Scientist: The target is a post-transcriptional regulator from Bacillales, possibly just one domain of it. The site is a mostly helical surface with an adjoining loop, and the binder is an antibody Fv.

The target sequence is: MPEHELMQCIEELCNSKAREFRMYGYENVTGEQVWACVSENYRRGWPRLNRLVNDIISLKANRFMNWLMLSVYKDDDDKNEKK

The starting design is: VH: DVQLQESGPSLVKPSQTLSLTCSVTGDSVTRKSWSWIRKFPGNRLEYMGFVLTSGTIFYNPSLKSRISITRDTSKNQYYLDLNSVTTEDTATYYCANARLTYWGQGTLVTVSA VL: DIVLTQSPATLSVTPGNSVSLSCRASQSIGNRVHWYQQKSHESPRLLIKYASTRISGIPSRFSGSGSGTDFTLSINSVETEDFGMYFCQQVRDVPFTFGGGTKLEIK

A model of the two together, with the target as the first chain:
Amino acid sequence: MPEHELMQCIEELCNSKAREFRMYGYENVTGEQVWACVSENYRRGWPRLNRLVNDIISLKANRFMNWLMLSVYKDDDDKNEKK
Amino acid sequence: DVQLQESGPSLVKPSQTLSLTCSVTGDSVTRKSWSWIRKFPGNRLEYMGFVLTSGTIFYNPSLKSRISITRDTSKNQYYLDLNSVTTEDTATYYCANARLTYWGQGTLVTVSA
Amino acid sequence: DIVLTQSPATLSVTPGNSVSLSCRASQSIGNRVHWYQQKSHESPRLLIKYASTRISGIPSRFSGSGSGTDFTLSINSVETEDFGMYFCQQVRDVPFTFGGGTKLEIK
Repeated sequence: MPEHELMQCIEELCNSKAREFRMYGYENVTGEQVWACVSENYRRGWPRLNRLVNDIISLKANRFMNWLMLSVYKDDDDKNEKK
Repeated sequence: DVQLQESGPSLVKPSQTLSLTCSVTGDSVTRKSWSWIRKFPGNRLEYMGFVLTSGTIFYNPSLKSRISITRDTSKNQYYLDLNSVTTEDTATYYCANARLTYWGQGTLVTVSA
Repeated sequence: DIVLTQSPATLSVTPGNSVSLSCRASQSIGNRVHWYQQKSHESPRLLIKYASTRISGIPSRFSGSGSGTDFTLSINSVETEDFGMYFCQQVRDVPFTFGGGTKLEIK
């Protein structure tokens, strides 16, 4: 599969997952956020396609939202709160 | 030092919209994530929802799309709107950061005819 | 939603004695529990995050333990300023639910 077709497929899957989360009542969720959440563990290497697709499809809204909260607070929270 | 203060009506009639303001001092409202919490008579606490710095929002499904949380950068405030209230929405309402390390003082809102 | 059950509902203690407050979750939540104190006419105050990590500024007489479904907040040598309500909260799944509270009062 050409690399550009793979990236388009990933984008479409992540956008579809983001739409699913918006249906559960999470506002302003984007496919880019979904990809950032799923791909965090890929720093040491990309998985096979079937696992990559499964990681996107199986992502649950509560895990995603909890990941967002931890990521947002991890970088800024102690500095800004102690100011 | 971040400080939070709720303001709004103490009495709201059934079927109306409950609207509360949280005034934030000591930081920009866009640099932290914020939440609304309420405490019912009988000491039951409910996490109503939050808005992240990115603008991503979660609403507790128990509120069934009656809830809206918004921010106003120019006033350094964020808001709670809860529409179609009933007497069961009578509670003390708190604003807080999303991690619940800073809390406002709380404001009692009574829903009564 | 994950239900948290706190016991006892009320706990009477003489200052200087030690107490343990229980929080039980309806399903396994790992260490994803926080503990709050709320004194009369005050807002809640975070004491312990993630079952056992004490927040900066909280006296060392407060400690938390447990994992899975059973969690405990311990207060060694209760002081008079410790009386009030104590709540646990799960932070595994949104919405983050709270227990019903334990009232700590003077014996």

How should I read the trials?

Colleague: The structures and binding outcomes are all computed, and none is measured. Each trial is compared with the baseline, the best design so far. Numbering runs sequentially along each chain, not by an antibody scheme. Binder residues are marked heavy or light, and the rest are the target's.

Scientist: The first trial changes heavy Lys32 to Arg, heavy Arg99 to Lys and light Val91 to Ile. What happens?

Colleague: The set is predicted to be advantageous and becomes the baseline. In CDR-H3, heavy Arg99 lies against Tyr73, whereas the lysine lies against Val72 and Asp76. In CDR-L3, light Ile91 reaches Tyr73, where the shorter valine has no lasting contact. Heavy Arg32 in CDR-H1 gains only a graze of Glu81. Broader coverage of the helix may explain the gain, but no single substitution can take the credit.

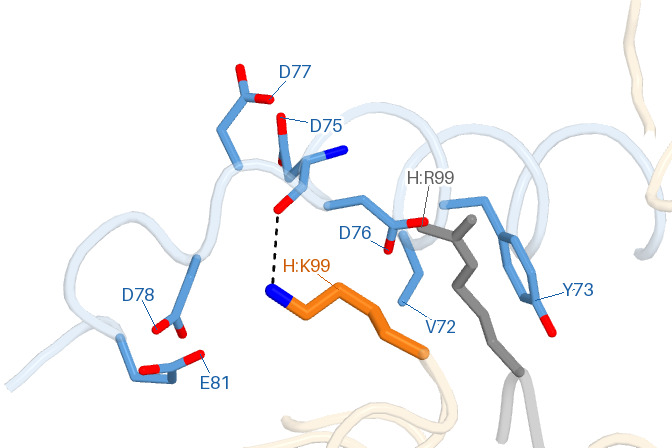
Heavy Arg99 to Lys, with the old side chain gray, the new one orange and target residues, including Val72, Tyr73 and Asp76, blue. Throughout, dashed lines are the polar contacts of just the one model drawn; the discussion ignores those that don't recur across predictions.

Scientist: What about heavy Ile57 to Val, in CDR-H2?

Colleague: It is predicted to be tolerated, with no real change, so isoleucine stays. Either residue rests against Glu27 and forms a backbone-to-backbone hydrogen bond with it, which probably explains why losing a methyl group matters little. A new hydrogen bond from the backbone of heavy Ala98 to Tyr73 brings no net benefit.

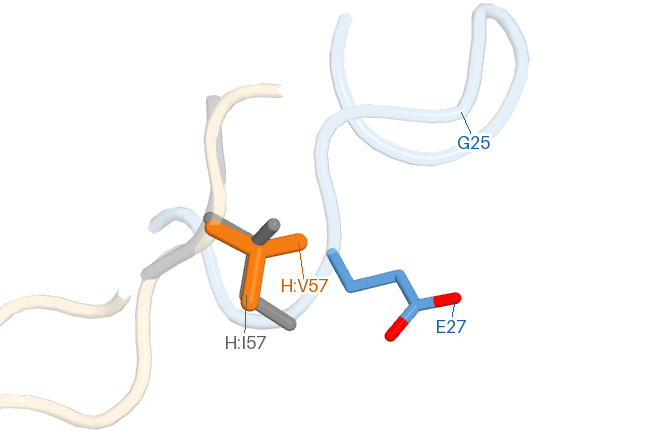
Heavy Ile57 to Val, with target Gly25 and Glu27.

Scientist: And heavy Arg32 to His, heavy Lys99 to Tyr and light Tyr50 to Asp?

Colleague: Together they are predicted to be damaging, and the baseline stands. Beforehand, heavy Lys99 sits against Val72 and Asp76, while heavy Arg32 brushes Glu81 and light Tyr50 brushes Tyr73. The variant cannot be placed reliably on the target, so its contacts are unknown. Removing positive charge and adding negative charge near this acidic stretch could be unfavorable, but that is only an inference.

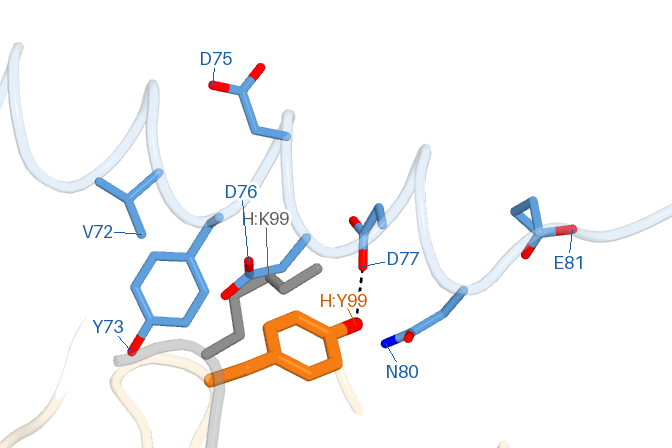
Heavy Lys99 to Tyr, with target residues including Val72, Tyr73, Asp76 and Asp77.

Scientist: How does light Tyr50 to Phe fare, in CDR-L2?

Colleague: This one is predicted to be neutral and is not kept. The tyrosine only skims Tyr73, while phenylalanine, lacking the hydroxyl, settles against Leu70 and Tyr73. Heavy Lys99 loses Val72, however, so the changes may cancel.

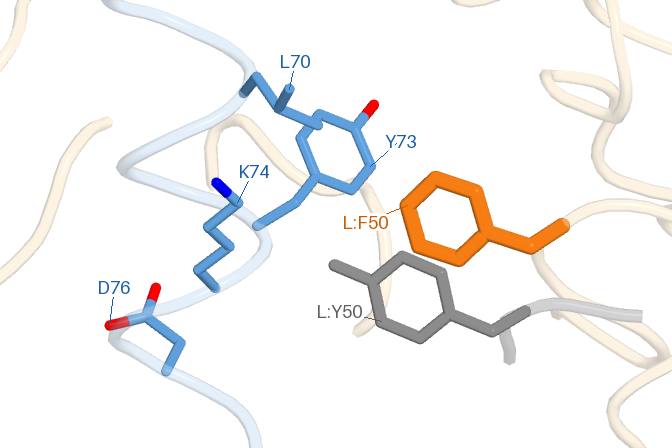
Light Tyr50 to Phe, with target Leu70, Tyr73, Lys74 and Asp76.

Scientist: What does heavy Ala98 to Phe do in CDR-H3?

Colleague: It is predicted to be damaging, so alanine remains. Alanine touches Met69, and the ring touches both Met69 and Tyr73, but the backbone of light Val94 loses its hydrogen bond to Asn66. A bulky, rigid ring here may disturb the fit of the neighboring light chain.

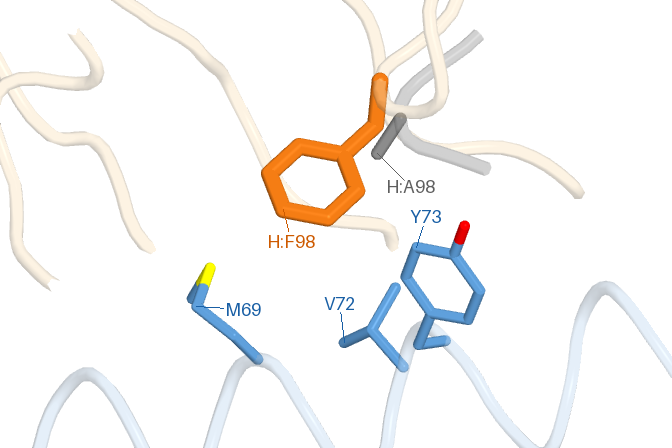
Heavy Ala98 to Phe, with target Met69, Val72 and Tyr73.

Scientist: Next come heavy Phe58 to Asn, light Asp93 to Arg and light Phe96 to Asn. What is the result?

Colleague: The combination is predicted to be damaging and is dropped. Heavy Phe58 covers Tyr26 and Met65, and light Phe96 covers Met69, whereas the small polar asparagines make only glancing contact. Light Arg93 still meets Asn66 but lacks the aspartate's hydrogen bond. The binder shifts, with light Val94 gaining Met69 and light Arg92 losing its backbone bond to Asn66. Poorer burial of the methionines and lost hydrogen bonding could both contribute.

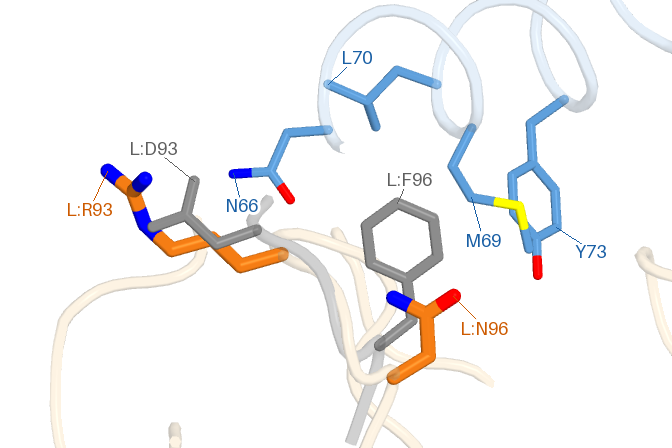
Light Phe96 to Asn and light Asp93 to Arg, with target Asn66, Met69, Leu70 and Tyr73.

Scientist: And heavy Arg31 to Asn, in CDR-H1?

Colleague: That is predicted to be tolerated, without a gain, so the baseline is unchanged. The arginine has no stable partner, and the asparagine leans on Lys79. This contact with the target's highly charged tail seems to add little.

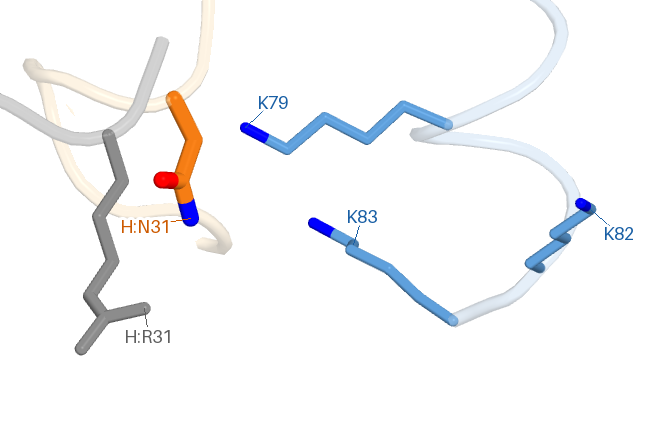
Heavy Arg31 to Asn, with target Lys79, Lys82 and Lys83.

Scientist: What about heavy Leu52 to Tyr with light Phe96 to Pro?

Colleague: The pair is predicted to be advantageous, and both carry forward. In CDR-H2, heavy Leu52 meets only Leu68, while the longer tyrosine spans Leu68, Ser71 and Val72. Light Pro96 is compact but still nonpolar, and keeps the Met69 contact. Elsewhere, heavy Phe50 gains Leu68, heavy Ala98 gains Val72 and light Arg32 gains Leu70, although light Arg92 loses its backbone bond to Asn66. Wider hydrophobic contact is a plausible cause, but the substitutions' shares cannot be separated.

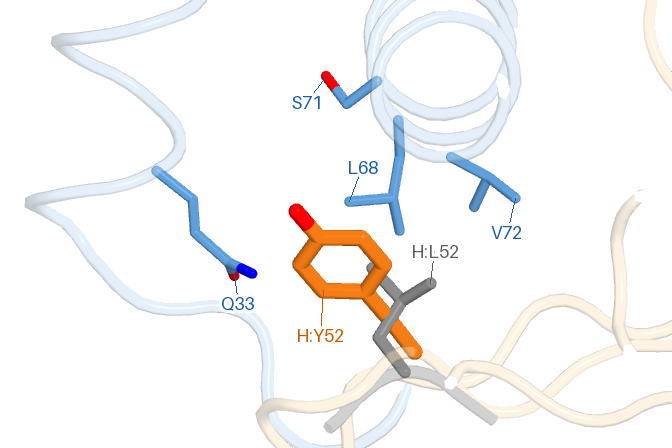
Heavy Leu52 to Tyr, with target Gln33, Leu68, Ser71 and Val72.

Scientist: How about heavy Ser33 to Thr and heavy Ser54 to Gly?

Colleague: They are predicted to be damaging as a pair, and neither is kept. Heavy position 33 touches Val72 either way, but glycine lacks the hydroxyl of heavy Ser54, and the hydrogen bond to target Gln33 disappears. Heavy Tyr52 also loses Ser71, and heavy Ala98 loses Val72. The missing bond or a more flexible loop may be responsible, though the threonine could contribute too.

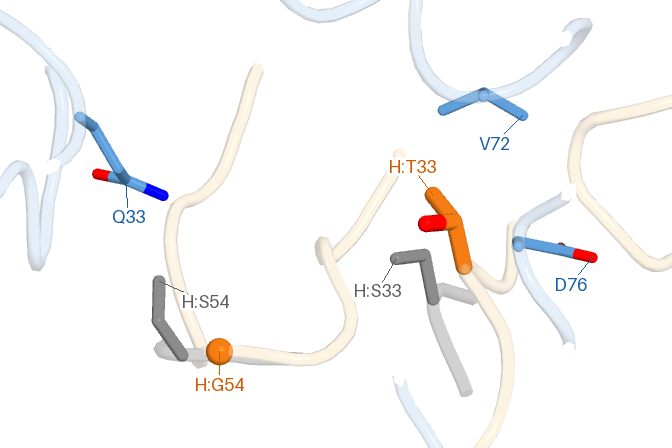
Heavy Ser33 to Thr and heavy Ser54 to Gly, with target Gln33, Val72 and Asp76.

Scientist: What happens with heavy Gly55 to Arg, in CDR-H2?

Colleague: The substitution is predicted to be damaging, so glycine stays. The backbone hydrogen bond to Asn28 survives and the arginine also lies along that residue, but heavy Lys99 loses Asp76. The local contacts do not explain the result. Perhaps this turn favors a backbone shape that glycine adopts more easily.

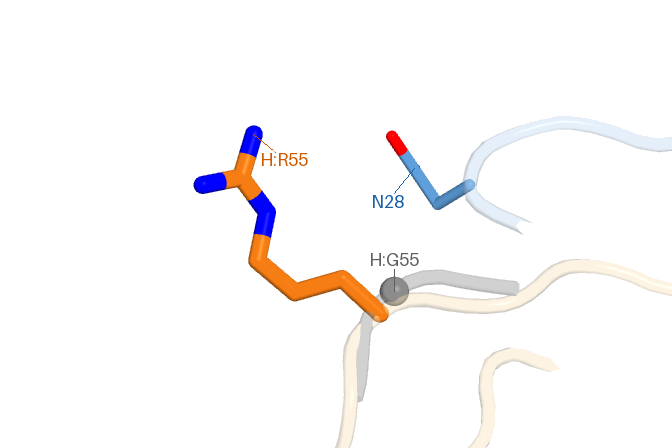
Heavy Gly55 to Arg, with target Asn28.

Scientist: And heavy Ala98 to Leu?

Colleague: Leucine is predicted to be advantageous and joins the baseline. Alanine at this stage touches Val72, and leucine reaches Tyr73 as well, though heavy Phe50 loses Leu68 and heavy Tyr52 loses Ser71. Phenylalanine also reaches Tyr73, so that contact alone is not the explanation. Leucine's smaller, more adaptable side chain may fill the space with less strain.

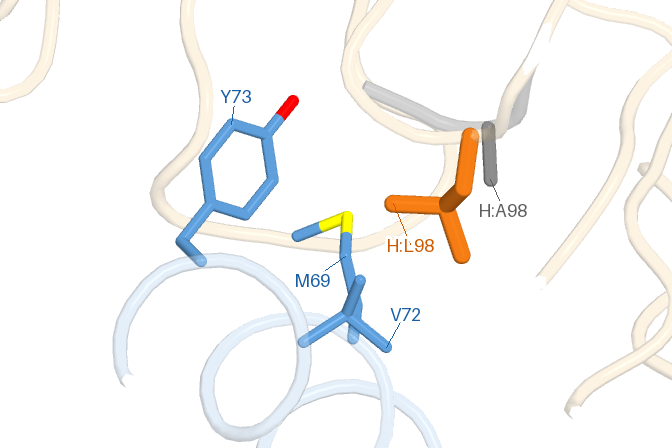
Heavy Ala98 to Leu, with target Met69, Val72 and Tyr73.

Scientist: What does heavy Thr56 to Leu do in CDR-H2?

Colleague: It is predicted to be damaging, and threonine is retained. Threonine nestles against Asn28, Val29 and Leu68 while hydrogen bonding to Gln33 and the backbone of Asn28. Leucine keeps that packing and adds Phe64 and Met65, but cannot make the bonds. The extra nonpolar contact apparently fails to replace a well-placed hydroxyl.

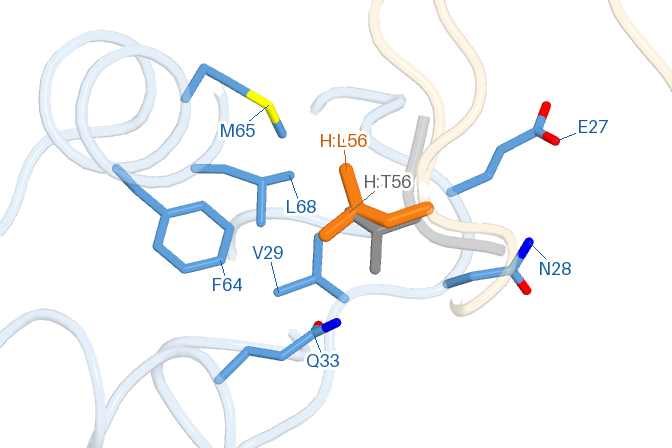
Heavy Thr56 to Leu, with target residues including Asn28, Val29, Gln33, Phe64 and Met65.

Scientist: What about heavy Thr56 to Val, heavy Leu98 to Phe and light Asp93 to Glu?

Colleague: This set is predicted to be severely damaging and is discarded. Valine has threonine's shape without its hydroxyl, and loses the bonds to Asn28 and Gln33. The longer light Glu93 keeps its charge but no longer hydrogen bonds to Asn66. Heavy Phe98 adds Met69, while heavy Phe50 loses it and light Val94 stops packing against Asn66. Heavy Lys99 gains a bond to the Val72 backbone, evidently not enough to compensate. Any of the three substitutions could share the blame.

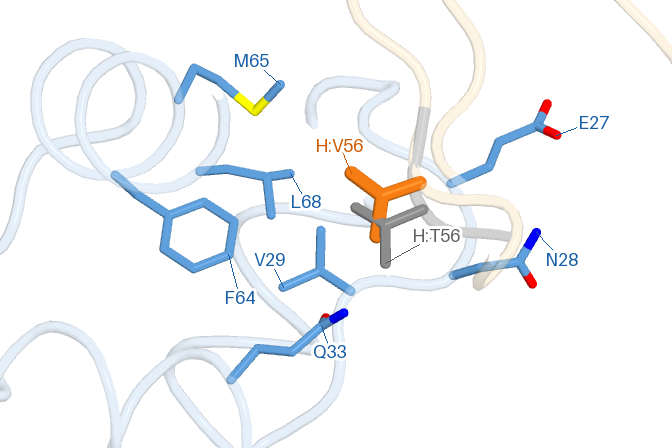
Heavy Thr56 to Val, with target residues including Asn28, Val29, Gln33 and Leu68.

Scientist: And heavy Leu98 to Phe with light Arg92 to Gln?

Colleague: These too are predicted to be severely damaging, so the baseline holds. Light position 92 makes only faint contacts either way, with glutamine no longer reaching Leu70. Heavy Phe98 again gains Met69 as heavy Phe50 loses it, and heavy Lys99 trades its Val72 contact for a bond to the Tyr73 backbone. Crowding by the ring would fit every trial with phenylalanine here, although the glutamine's effect is not isolated.

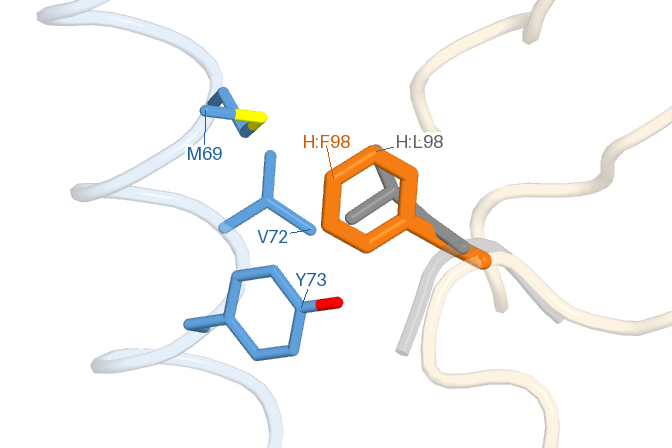
Heavy Leu98 to Phe, with target Met69, Val72 and Tyr73.

Scientist: How does light Asp93 to Pro fare, in CDR-L3?

Colleague: On its own it is predicted to be severely damaging, and aspartate stays. The aspartate presses against Asn66 and hydrogen bonds to it, whereas proline hardly reaches it. Light Val94 loses its packing against Asn66 and Met69, and light Arg32 loses Leu70. New contacts from heavy Leu98, heavy Lys99 and light Arg92 do not make up the difference. Besides removing the bond, proline may distort the loop.

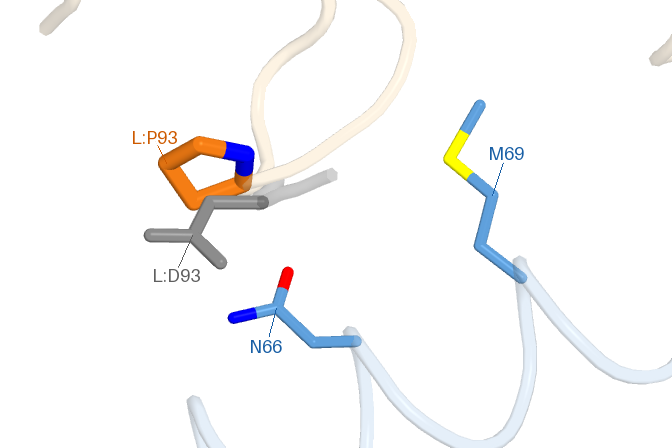
Light Asp93 to Pro, with target Asn66 and Met69.

Scientist: Which design comes out best overall?

Colleague: The one carrying heavy Arg32, Tyr52, Leu98 and Lys99 with light Ile91 and Pro96. It is predicted to be far better than the start, with moderate confidence in the modelled interface.

Its sequence is: VH: DVQLQESGPSLVKPSQTLSLTCSVTGDSVTRRSWSWIRKFPGNRLEYMGFVYTSGTIFYNPSLKSRISITRDTSKNQYYLDLNSVTTEDTATYYCANLKLTYWGQGTLVTVSA VL: DIVLTQSPATLSVTPGNSVSLSCRASQSIGNRVHWYQQKSHESPRLLIKYASTRISGIPSRFSGSGSGTDFTLSINSVETEDFGMYFCQQIRDVPPTFGGGTKLEIK

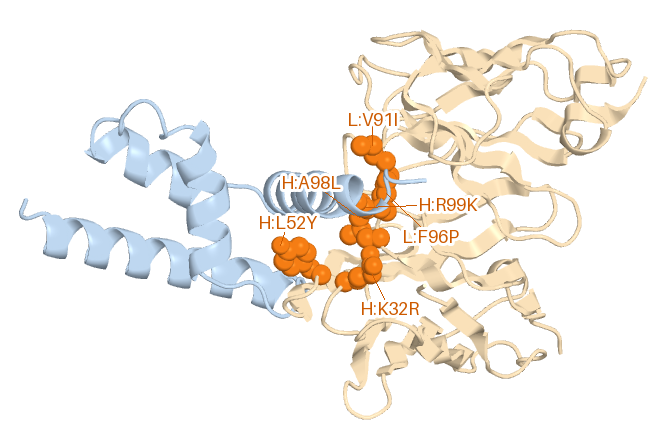
The whole final complex, with the target pale blue, the binder pale orange and side chains that differ from the start as orange spheres.

Scientist: So what does this target want from a binder?

Colleague: The predictions favor nonpolar cover over Met65, Leu68, Met69, Val72 and Tyr73. That comes from aromatic side chains at heavy 50, 52 and 58, leucine at heavy 98, and aliphatic ones at light 91, 94 and 96. Of the retained substitutions, only heavy Leu98 is shown to help by itself.

Around that patch, they favor precise polar contacts. Heavy Ser54 and Thr56 offer hydroxyls to Gln33, heavy Gly55, Thr56 and Ile57 hydrogen bond to the loop at Glu27 and Asn28, and light Asp93 holds Asn66. A positive side chain at heavy 99 appears to suit the acidic stretch, where in the final model the lysine forms a salt bridge with Asp77 and light Tyr50 hydrogen bonds to the same residue.

They argue against phenylalanine at heavy 98, arginine at heavy 55, proline at light 93 and trading the heavy 56 hydroxyl for more hydrophobic contact. Less certainly, because the substitutions come in groups, they disfavor small polar residues over the methionines and a more negative surface facing the aspartates.